# Editing a minibinder against a Deinococcus DinB family protein

The site on this Deinococcus DinB family protein poses a problem of mixed chemistry. Its helices and loops set aliphatic and aromatic side chains beside charged and polar ones, so a binder must cover greasy surface without stranding groups that need hydrogen bonds. All structures and binding outcomes here come from computational prediction, not measurement.

Target sequence: MPEKNWSRIEPNARYSPQIGALVEMMNYARMTTLQAVEGLTVEQLDAVPAGFFNSIGMLLAHIAAVDRLYQHVSFDERPYEEAEPSVLGGLSMGKQGTPPPTGQSLERLLTELEVSRAATLEAFAAKDDAWLASSLTVPYFLTA

Starting binder, a 64-residue minibinder: MSEELREFLDSLVEFVKENAKNGKYIKPSFYVLDILDEFEAQFAAGNEDIDKEYFDELLEILFS

Predicted starting complex, target first:
């Protein structure tokens, strides 16, 4: 059973109702991800399982990169073309010539996940449900 | 798939339906994609609690 530790921050008081629901779902998914990847070695993280196009390590790096990109486009409302290389690392999967780097430890990948997610959760605290329901001013993938 | 996970995924679908009723570039959809990527990583890691057929149906509902 996952242990909720909200003693530092009251989740509902910090977030508007729908943002809070989204944050809770994001946190649940992350908790189950951390359980599923616990103890994986670099070799296991770099391996591409049968039936997949991406290694576990590529997928974890991608999730962190997407969090960074959504901070850039959703909260800062900037075109993705303005994103610095530190934002873009890990966005490409399955594309020729641009996979995320290999050779990263689980600890490094999880640190990147934690750092990128913390920025998202902090930014959510400054928004409300009306913002959440509004259109993205710089569409990322629906204009391609 | 455990009952807890199935109920979570059902709740995610309902959240998207409630928050995407105007049907365009809705910010919740982008963060839901991030949640779905988390489960894709779990599939790759061998998480057997996730029903891939149900997950594929969920993707169709969310992005059809």
């Amino acid at each position: 059973m996952p242990e909720k530790n909200w003693s530092r921050i009251e989740p509902n008081a910090r977030y508007s109702p729908q943002i809070g629901a989204l944050v809770e779902m994001m946190n649940y998914a992350r908790m189950t991800t951390l359980q599923a990847v616990e103890g994986l070695t670099v070799e296991q993280l770099d391996a591409v399982p049968a039936g997949f196009f991406n290694s576990i390590g590529m997928l974890l790096a991608h999730i962190a990169a997407v969090d960074r990109l959504y901070q850039h486009v959703s909260f800062d409302e900037r075109p993705y073309e303005e994103a610095e290389p530190s934002v873009l690392g890990g966005l490409s999967m399955g594309k020729q010539g641009t996979p995320p780097p290999t050779g990263q430890s689980l600890e490094r990948l999880l640190t990147e996940l934690e750092v990128s997610r913390a920025a998202t959760l902090e930014a959510f605290a400054a928004k409300d449900d009306a913002w959440l329901a509004s259109s993205l001013t710089v569409p990322y993938f629906l204009t391609a | 798939m455990s009952e807890e996970l199935r109920e979570f995924l059902d709740s995610l679908v309902e959240f998207v339906k409630e928050n995407a009723k105007n049907g365009k570039y809705i910010k919740p959809s982008f963060y839901v994609l991030d949640i779905l990527d988390e489960f894709e990583a779990q599939f790759a890691a061998g998480n057997e609690d996730i029903d891939k057929e149900y997950f594929d149906e969920l993707l169709e509902i969310l992005f059809s």

The binder meets the target through its first two helices and the loop between them. Each design is made from, and compared with, the parent, meaning the best design so far.

## p.Phe8His/p.Lys27Arg/p.Ala44Ser

The predicted interface is likely about as good as the parent's, so the parent stays. In helix 1, binder His8 gives up packing on target Met25 but hydrogen-bonds to the backbone of target Trp6. In helix 2, Arg27 keeps lysine's packing on target Trp131, Leu132 and Leu136 while changing some hydrogen-bond partners, and Ser44 moves from target Phe52 to Ile56. These exchanges may roughly cancel.

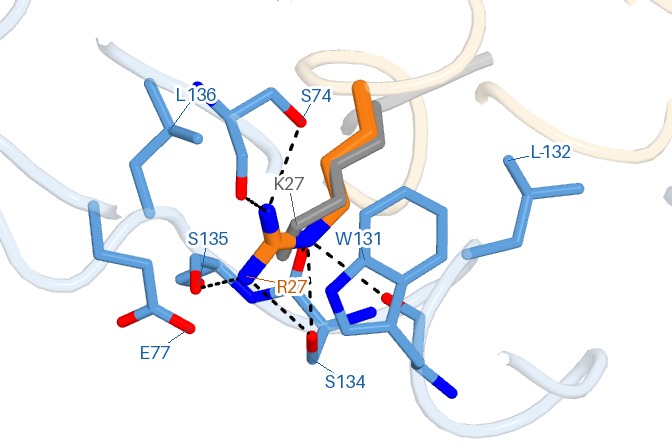
Close-up of p.Lys27Arg with target Ser74, Trp131, Leu132 and Ser134, showing the old side chain in gray, the new one in orange and target residues in blue. Each close-up shows one of several predicted models, with close polar atoms joined by dashes; a bond that most other predictions lack is treated as absent in the text.

## p.Tyr25Glu/p.Glu38Leu/p.Ala45Lys

Predicted affinity turns out lower, and the edits are dropped. The binder adopts a different pose. Its loop residue 25 loses a backbone hydrogen bond and packing with target Leu136. Leu38, in helix 2, cannot make glutamate's salt bridges to target Arg30 and Arg117 and touches only Ala29. Binder Lys45 still rests on target Ala36, so the other two edits are likelier causes.

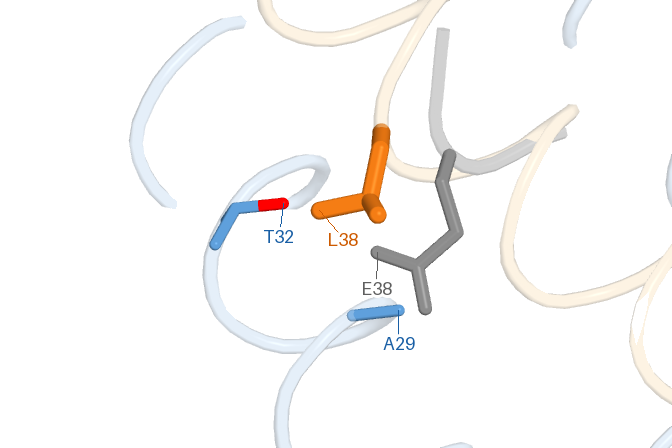
Close-up of p.Glu38Leu with target Ala29 and Thr32, the old binder laid onto the new pose.

## p.Phe30Leu/p.Leu58Phe/p.Ile61Arg

The predicted outcome for binding is an improvement, and this design becomes the parent. Binder Leu30, in helix 2, keeps only the packing on target Tyr70, where phenylalanine also reached Leu136 and Phe141. Binder positions 58 and 61, in helix 3, have no steady target contact before or after. A salt bridge appears between binder Lys27 and target Glu77, but the contacts do not clearly explain the gain.

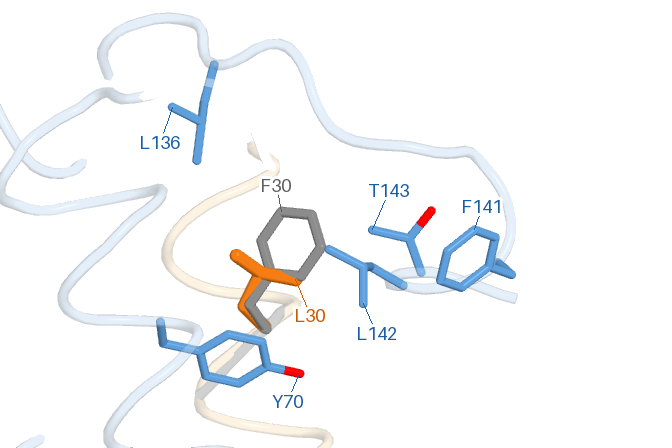
Close-up of p.Phe30Leu with target Tyr70, Leu136 and Phe141.

## p.Leu30Phe/p.Phe39Thr/p.Gln42His

With these edits the complex is expected to form less readily, so the parent stays. Binder Phe30 regains target Leu136, while Thr39 loses a faint contact. In helix 2, binder Gln42 hydrogen-bonded to target Thr32, Thr33 and the Ala29 backbone; histidine only grazes the surface. Its shorter, stiffer side chain probably cannot reproduce that network. The salt bridge from binder Lys27 also disappears.

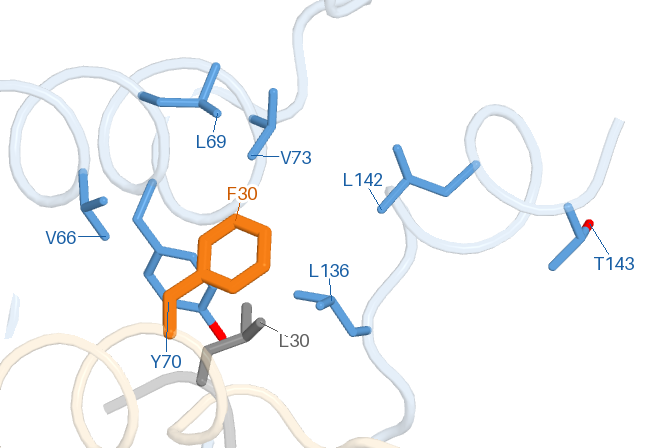
Close-up of p.Leu30Phe with target Tyr70, Leu136 and Leu142.

## p.Glu7Asp/p.Glu38Tyr

The modelled interface is likely far worse than the parent's, and neither edit is kept. Binder position 7, in helix 1, hardly meets the target in either form. Binder Tyr38 packs well and hydrogen-bonds to target Arg30 and Arg117, but the salt bridges are gone. A neutral hydroxyl appears to be a poor substitute for a carboxylate between these positive charges.

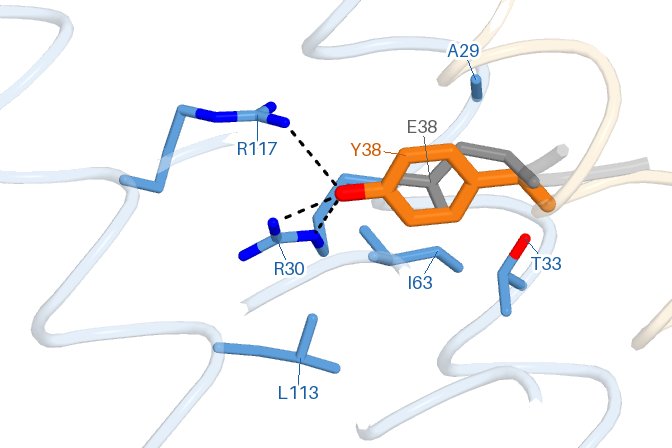
Close-up of p.Glu38Tyr with target Arg30, Thr33, Ile63 and Arg117.

## p.Pro28Leu/p.Tyr31Phe/p.Asp34Pro

Computed affinity comes out lower, and the parent stands. Binder Leu28 gains a backbone hydrogen bond with target Leu132. Phe31 loses tyrosine's hydrogen bond to target Ser74 but extends its packing to Phe75 and Trp131. Pro34, however, removes a salt bridge to target Arg117 and, lacking an amide hydrogen, may distort helix 2. The pose shifts, and helix 1 loses contacts with target Met25 and Tyr28.

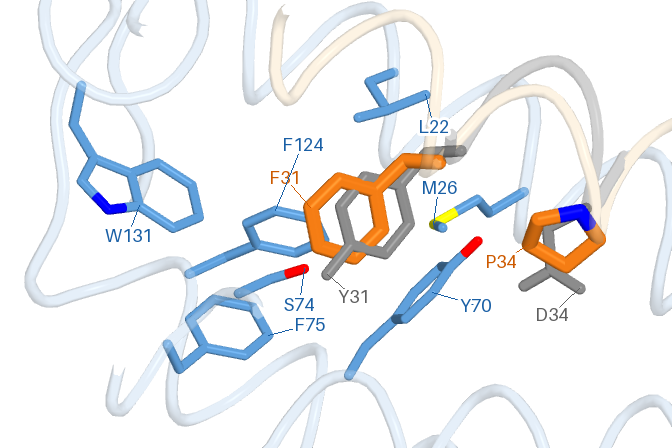
Close-up of p.Tyr31Phe/p.Asp34Pro with target Leu22, Met26, Tyr70, Phe75 and Trp131.

## p.Glu4Val/p.Leu33Arg/p.Phe39Arg

The result is a large predicted decline in binding, and the design is set aside. Binder Val4 loses glutamate's packing on target Ser7 and Tyr28. Arg33 swaps packing on target Thr143 for a hydrogen bond to its backbone, and Arg39 finds no steady partner. Binder Phe15 also leaves target Leu22 and Met25, suggesting that helix 1 is unseated, though no single edit can be blamed.

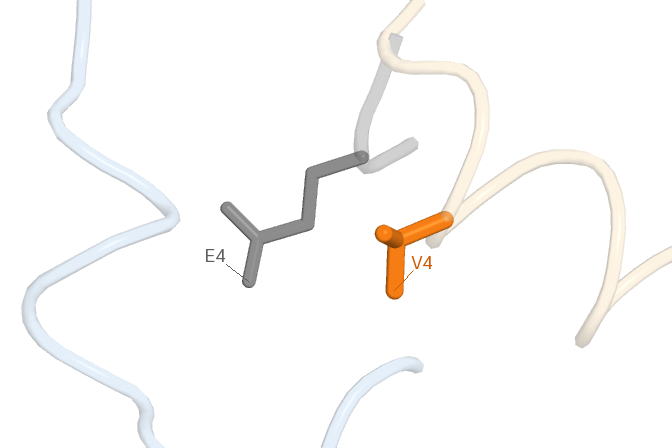
Close-up of p.Glu4Val, the old binder laid onto the new pose, with no target residue near enough to draw.

## p.Ile35Tyr/p.Ala41Leu/p.Ala44Gly

This complex is predicted to form far less readily, leaving the parent in place. No reliable pose emerges, so only the old contacts offer clues. Binder Ile35 sat against target Met25, Met26 and Ala29, where tyrosine may be too bulky. Leu41 could crowd target Leu59, which alanine just brushed, and Gly44 may destabilize helix 2.

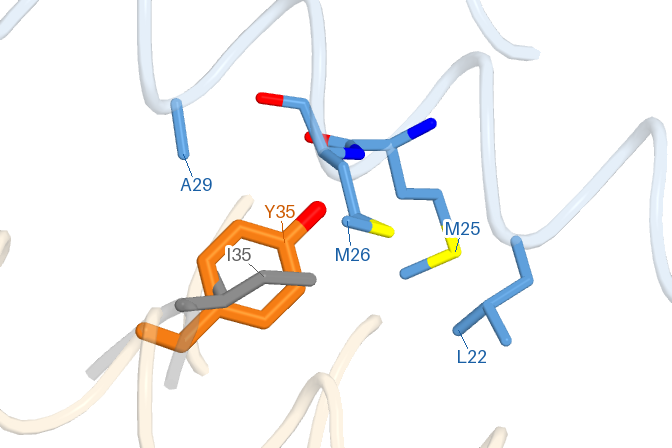
Close-up of p.Ile35Tyr with target Leu22, Met25, Met26 and Ala29.

## p.Glu4Ile/p.Leu12Ile/p.Tyr25Met

The computed interface likely matches the parent's, and the edits are not carried forward. Binder Ile4 retains packing on target Tyr28, and Ile12 covers target Met25 as leucine did. The binder's new methionine loses tyrosine's contact with target Ala133. Preserved nonpolar packing along helix 1 may explain why so little changes.

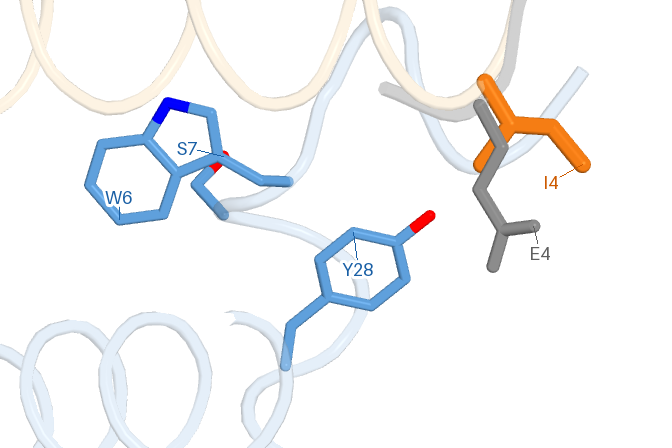
Close-up of p.Glu4Ile with target Trp6, Ser7 and Tyr28.

## p.Asn19Asp/p.Asp34Asn/p.Glu38Arg

Predicted affinity falls sharply, and the parent is retained. The binder has no dependable placement. In the parent, its loop residue Asn19 hydrogen-bonds to target Gln18, while Asp34 and Glu38 both pair with target Arg117. Neutralizing one acid and reversing the other's charge probably turns attraction into repulsion.

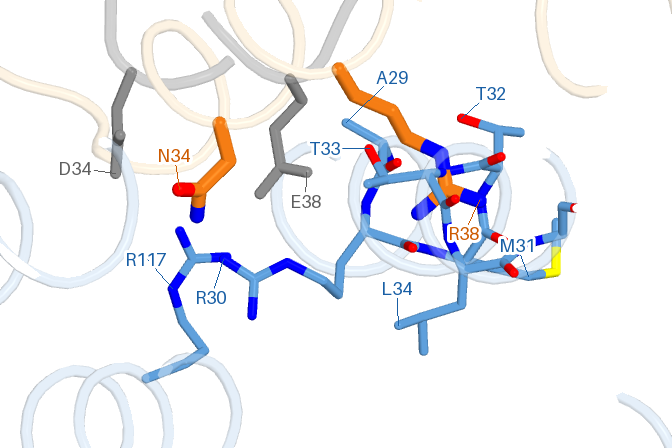
Close-up of p.Asp34Asn/p.Glu38Arg with target Arg30, Thr33 and Arg117, the variant laid onto the earlier design's pose.

## p.Pro28Leu/p.Tyr31Phe/p.Asp37Phe

The computed effect on binding is a decline, so these edits are discarded. Binder Leu28 packs on target Leu132 as proline did, and Phe31 stays in its hydrophobic pocket without the hydrogen bond to target Ser74. Phe37, in helix 2, spreads from target Ile63 onto Leu59, His62 and Met93. The added packing brings no net benefit, perhaps because an acid is removed and binder Lys27 loses its salt bridge.

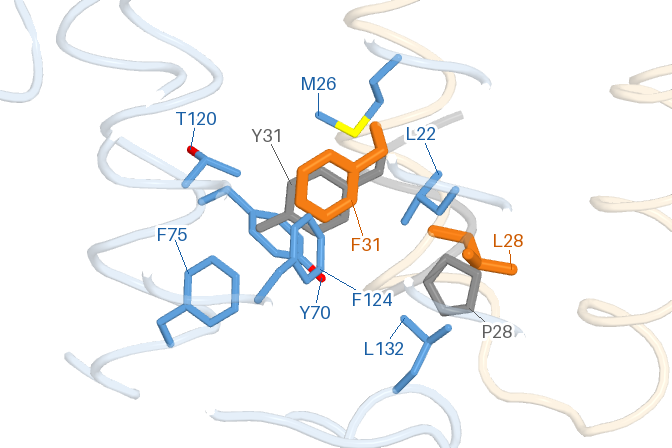
Close-up of p.Tyr31Phe/p.Pro28Leu with target Leu22, Tyr70, Phe124 and Leu132.

## p.Glu7Gly/p.Glu38Arg/p.Ala45Leu

The modelled complex forms far less readily, and the parent stays. The pose is too uncertain to assign contacts. Binder Arg38 again puts a positive charge where glutamate paired with target Arg30 and Arg117, this time with binder Asp34 intact. Repulsion is a plausible cause, although Gly7 may weaken helix 1 and Leu45 adds bulk near target Ala36.

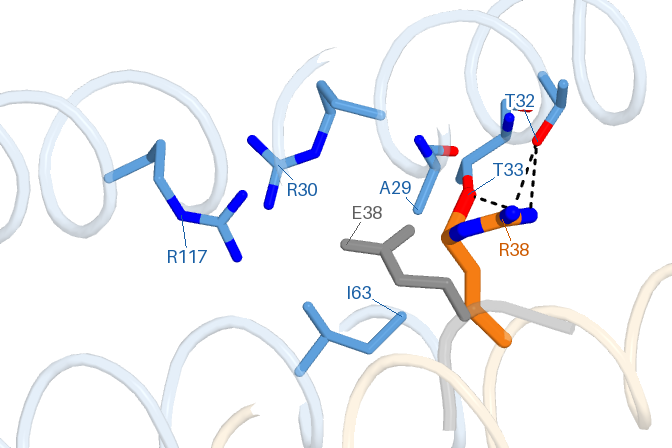
Close-up of p.Glu38Arg with target Arg30, Thr33 and Arg117.

## p.Phe15Asn/p.Pro28Met/p.Ala45Trp

The predicted interface is likely poorer than the parent's, and the design is dropped. Binder Asn15 abandons the nonpolar patch of target Ala21, Leu22 and Met25 that phenylalanine covered. Met28 adds a backbone hydrogen bond with target Leu132, and Trp45 reaches beyond target Ala36 to Val37, Ile56 and Leu59. The pose shifts and helix 1 sheds further contacts, a loss these gains apparently cannot offset.

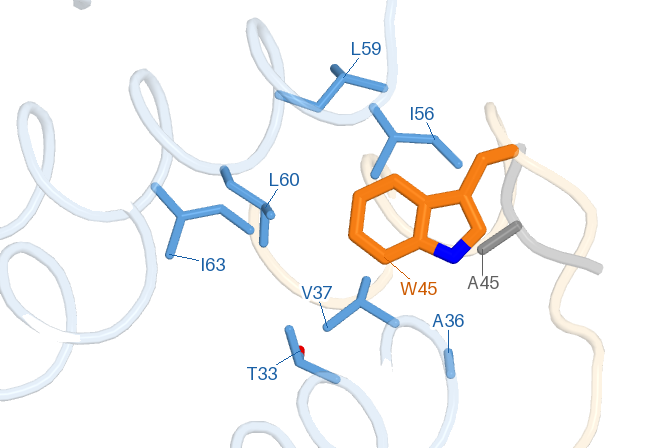
Close-up of p.Ala45Trp with target Ala36, Val37, Ile56 and Leu59, the old binder laid onto the new pose.

## p.Leu33Phe/p.Phe43Leu

Predicted affinity turns out higher, making this the parent. Both edits lie in helix 2. Binder Phe33 trades packing on target Thr143 for a light touch on Tyr70. Leu43 packs on target Phe52, where phenylalanine had no steady contact in the outgoing parent. Binder Tyr25 also recovers its backbone hydrogen bond with target Leu136. The helix may simply seat better, but neither edit is tested alone.

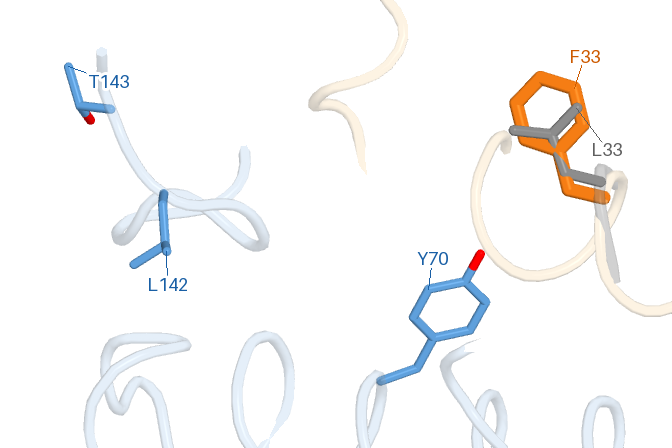
Close-up of p.Leu33Phe with target Tyr70, Leu142 and Thr143.

## p.Pro28Met/p.Tyr31Phe/p.Asp37Glu

The modelled outcome is improved binding, and these edits pass into the parent. Binder Met28 makes a backbone hydrogen bond with target Leu132, plausibly using the amide hydrogen that proline lacks. Phe31 exchanges the hydrogen bond to target Ser74 for packing on Phe75 and Trp131. Glu37, longer than aspartate, hydrogen-bonds to target His62. Met28 and Phe31 both appeared in designs that fared worse, so their value seems to depend on the accompanying edits.

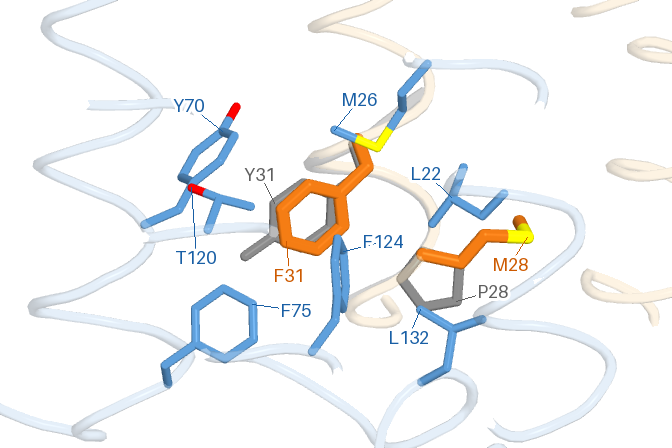
Close-up of p.Tyr31Phe/p.Pro28Met with target Leu22, Tyr70, Phe75, Phe124 and Leu132.

## p.Ser11Glu/p.Leu30Ile/p.Glu38Trp

The complex is expected to form far less readily, so the parent holds. No trustworthy pose is found. Binder Ser11, in helix 1, hydrogen-bonded to the backbone of target Trp6, and Leu30 packed on target Tyr70, Leu136 and Leu142. Either replacement could disturb the fit, but the stronger suspect is binder Trp38, which is bulky and cannot balance the target's arginines.

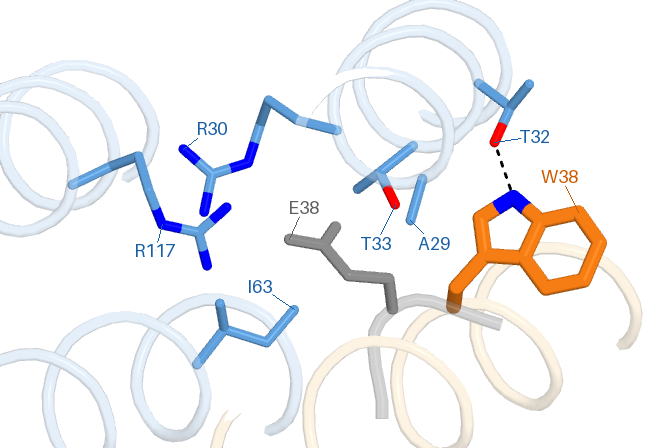
Close-up of p.Glu38Trp with target Arg30, Thr33 and Arg117.

## p.Glu38Leu/p.Gln42Ala

The computed interface is likely far worse than the parent's, and the edits are rejected. Binder Leu38 packs on target Ala29, Arg30, Thr33 and Ile63 but forms no salt bridges. Ala42 still touches target Thr32 and Thr33 without glutamine's hydrogen bonds. Packing alone apparently cannot replace this polar network.

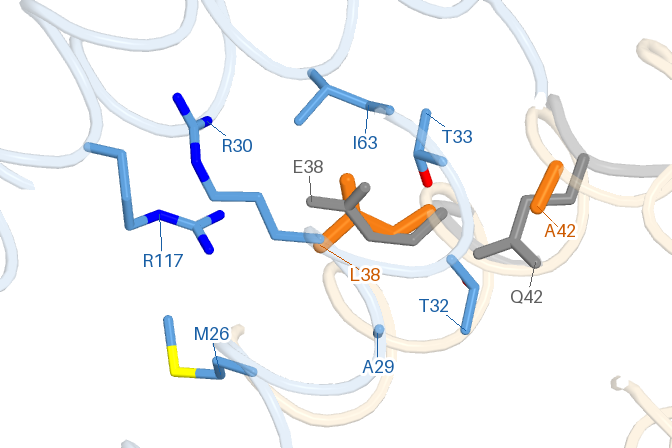
Close-up of p.Glu38Leu/p.Gln42Ala with target Arg30, Thr32, Thr33 and Arg117.

## What this target wants from a binder

The best design carries p.Pro28Met/p.Phe30Leu/p.Tyr31Phe/p.Leu33Phe/p.Asp37Glu/p.Phe43Leu/p.Leu58Phe/p.Ile61Arg. It is predicted to bind far better than the starting binder, with a confidently modelled interface.

Final binder: MSEELREFLDSLVEFVKENAKNGKYIKMSLFVFDILEEFEAQLAAGNEDIDKEYFDEFLERLFS

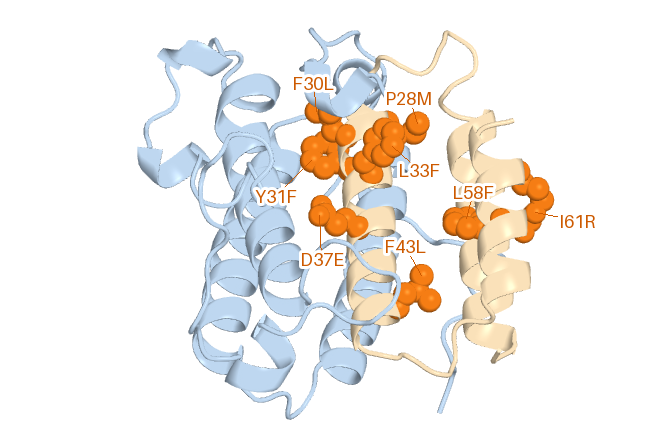
The whole final complex, with the target pale blue, the binder pale orange and side chains that differ from the start as orange spheres.

The predictions favor a polar core on binder helix 2: Glu38 facing target Arg30 and Arg117, Asp34 also pairing with Arg117, and Gln42 hydrogen-bonding to target Thr32 and Thr33. Every design that replaces Glu38 fares worse, though it is never edited alone.

Around that core, they favor fitted hydrophobic side chains: binder Phe8, Leu12 and Phe15 over target Met25, Leu30 on target Tyr70, an aromatic ring at 31 between target Leu22 and Phe124, Ile35 on target Met26, and Leu43 on target Phe52. At the edges, binder Lys27 and Met28 hydrogen-bond to the backbone around target Leu132, and Glu37 reaches target His62.

The predictions argue against neutral or positive residues at binder position 38. More tentatively, they disfavor proline at 34, a polar residue at 15, and extra bulk at 35, 41 or 45.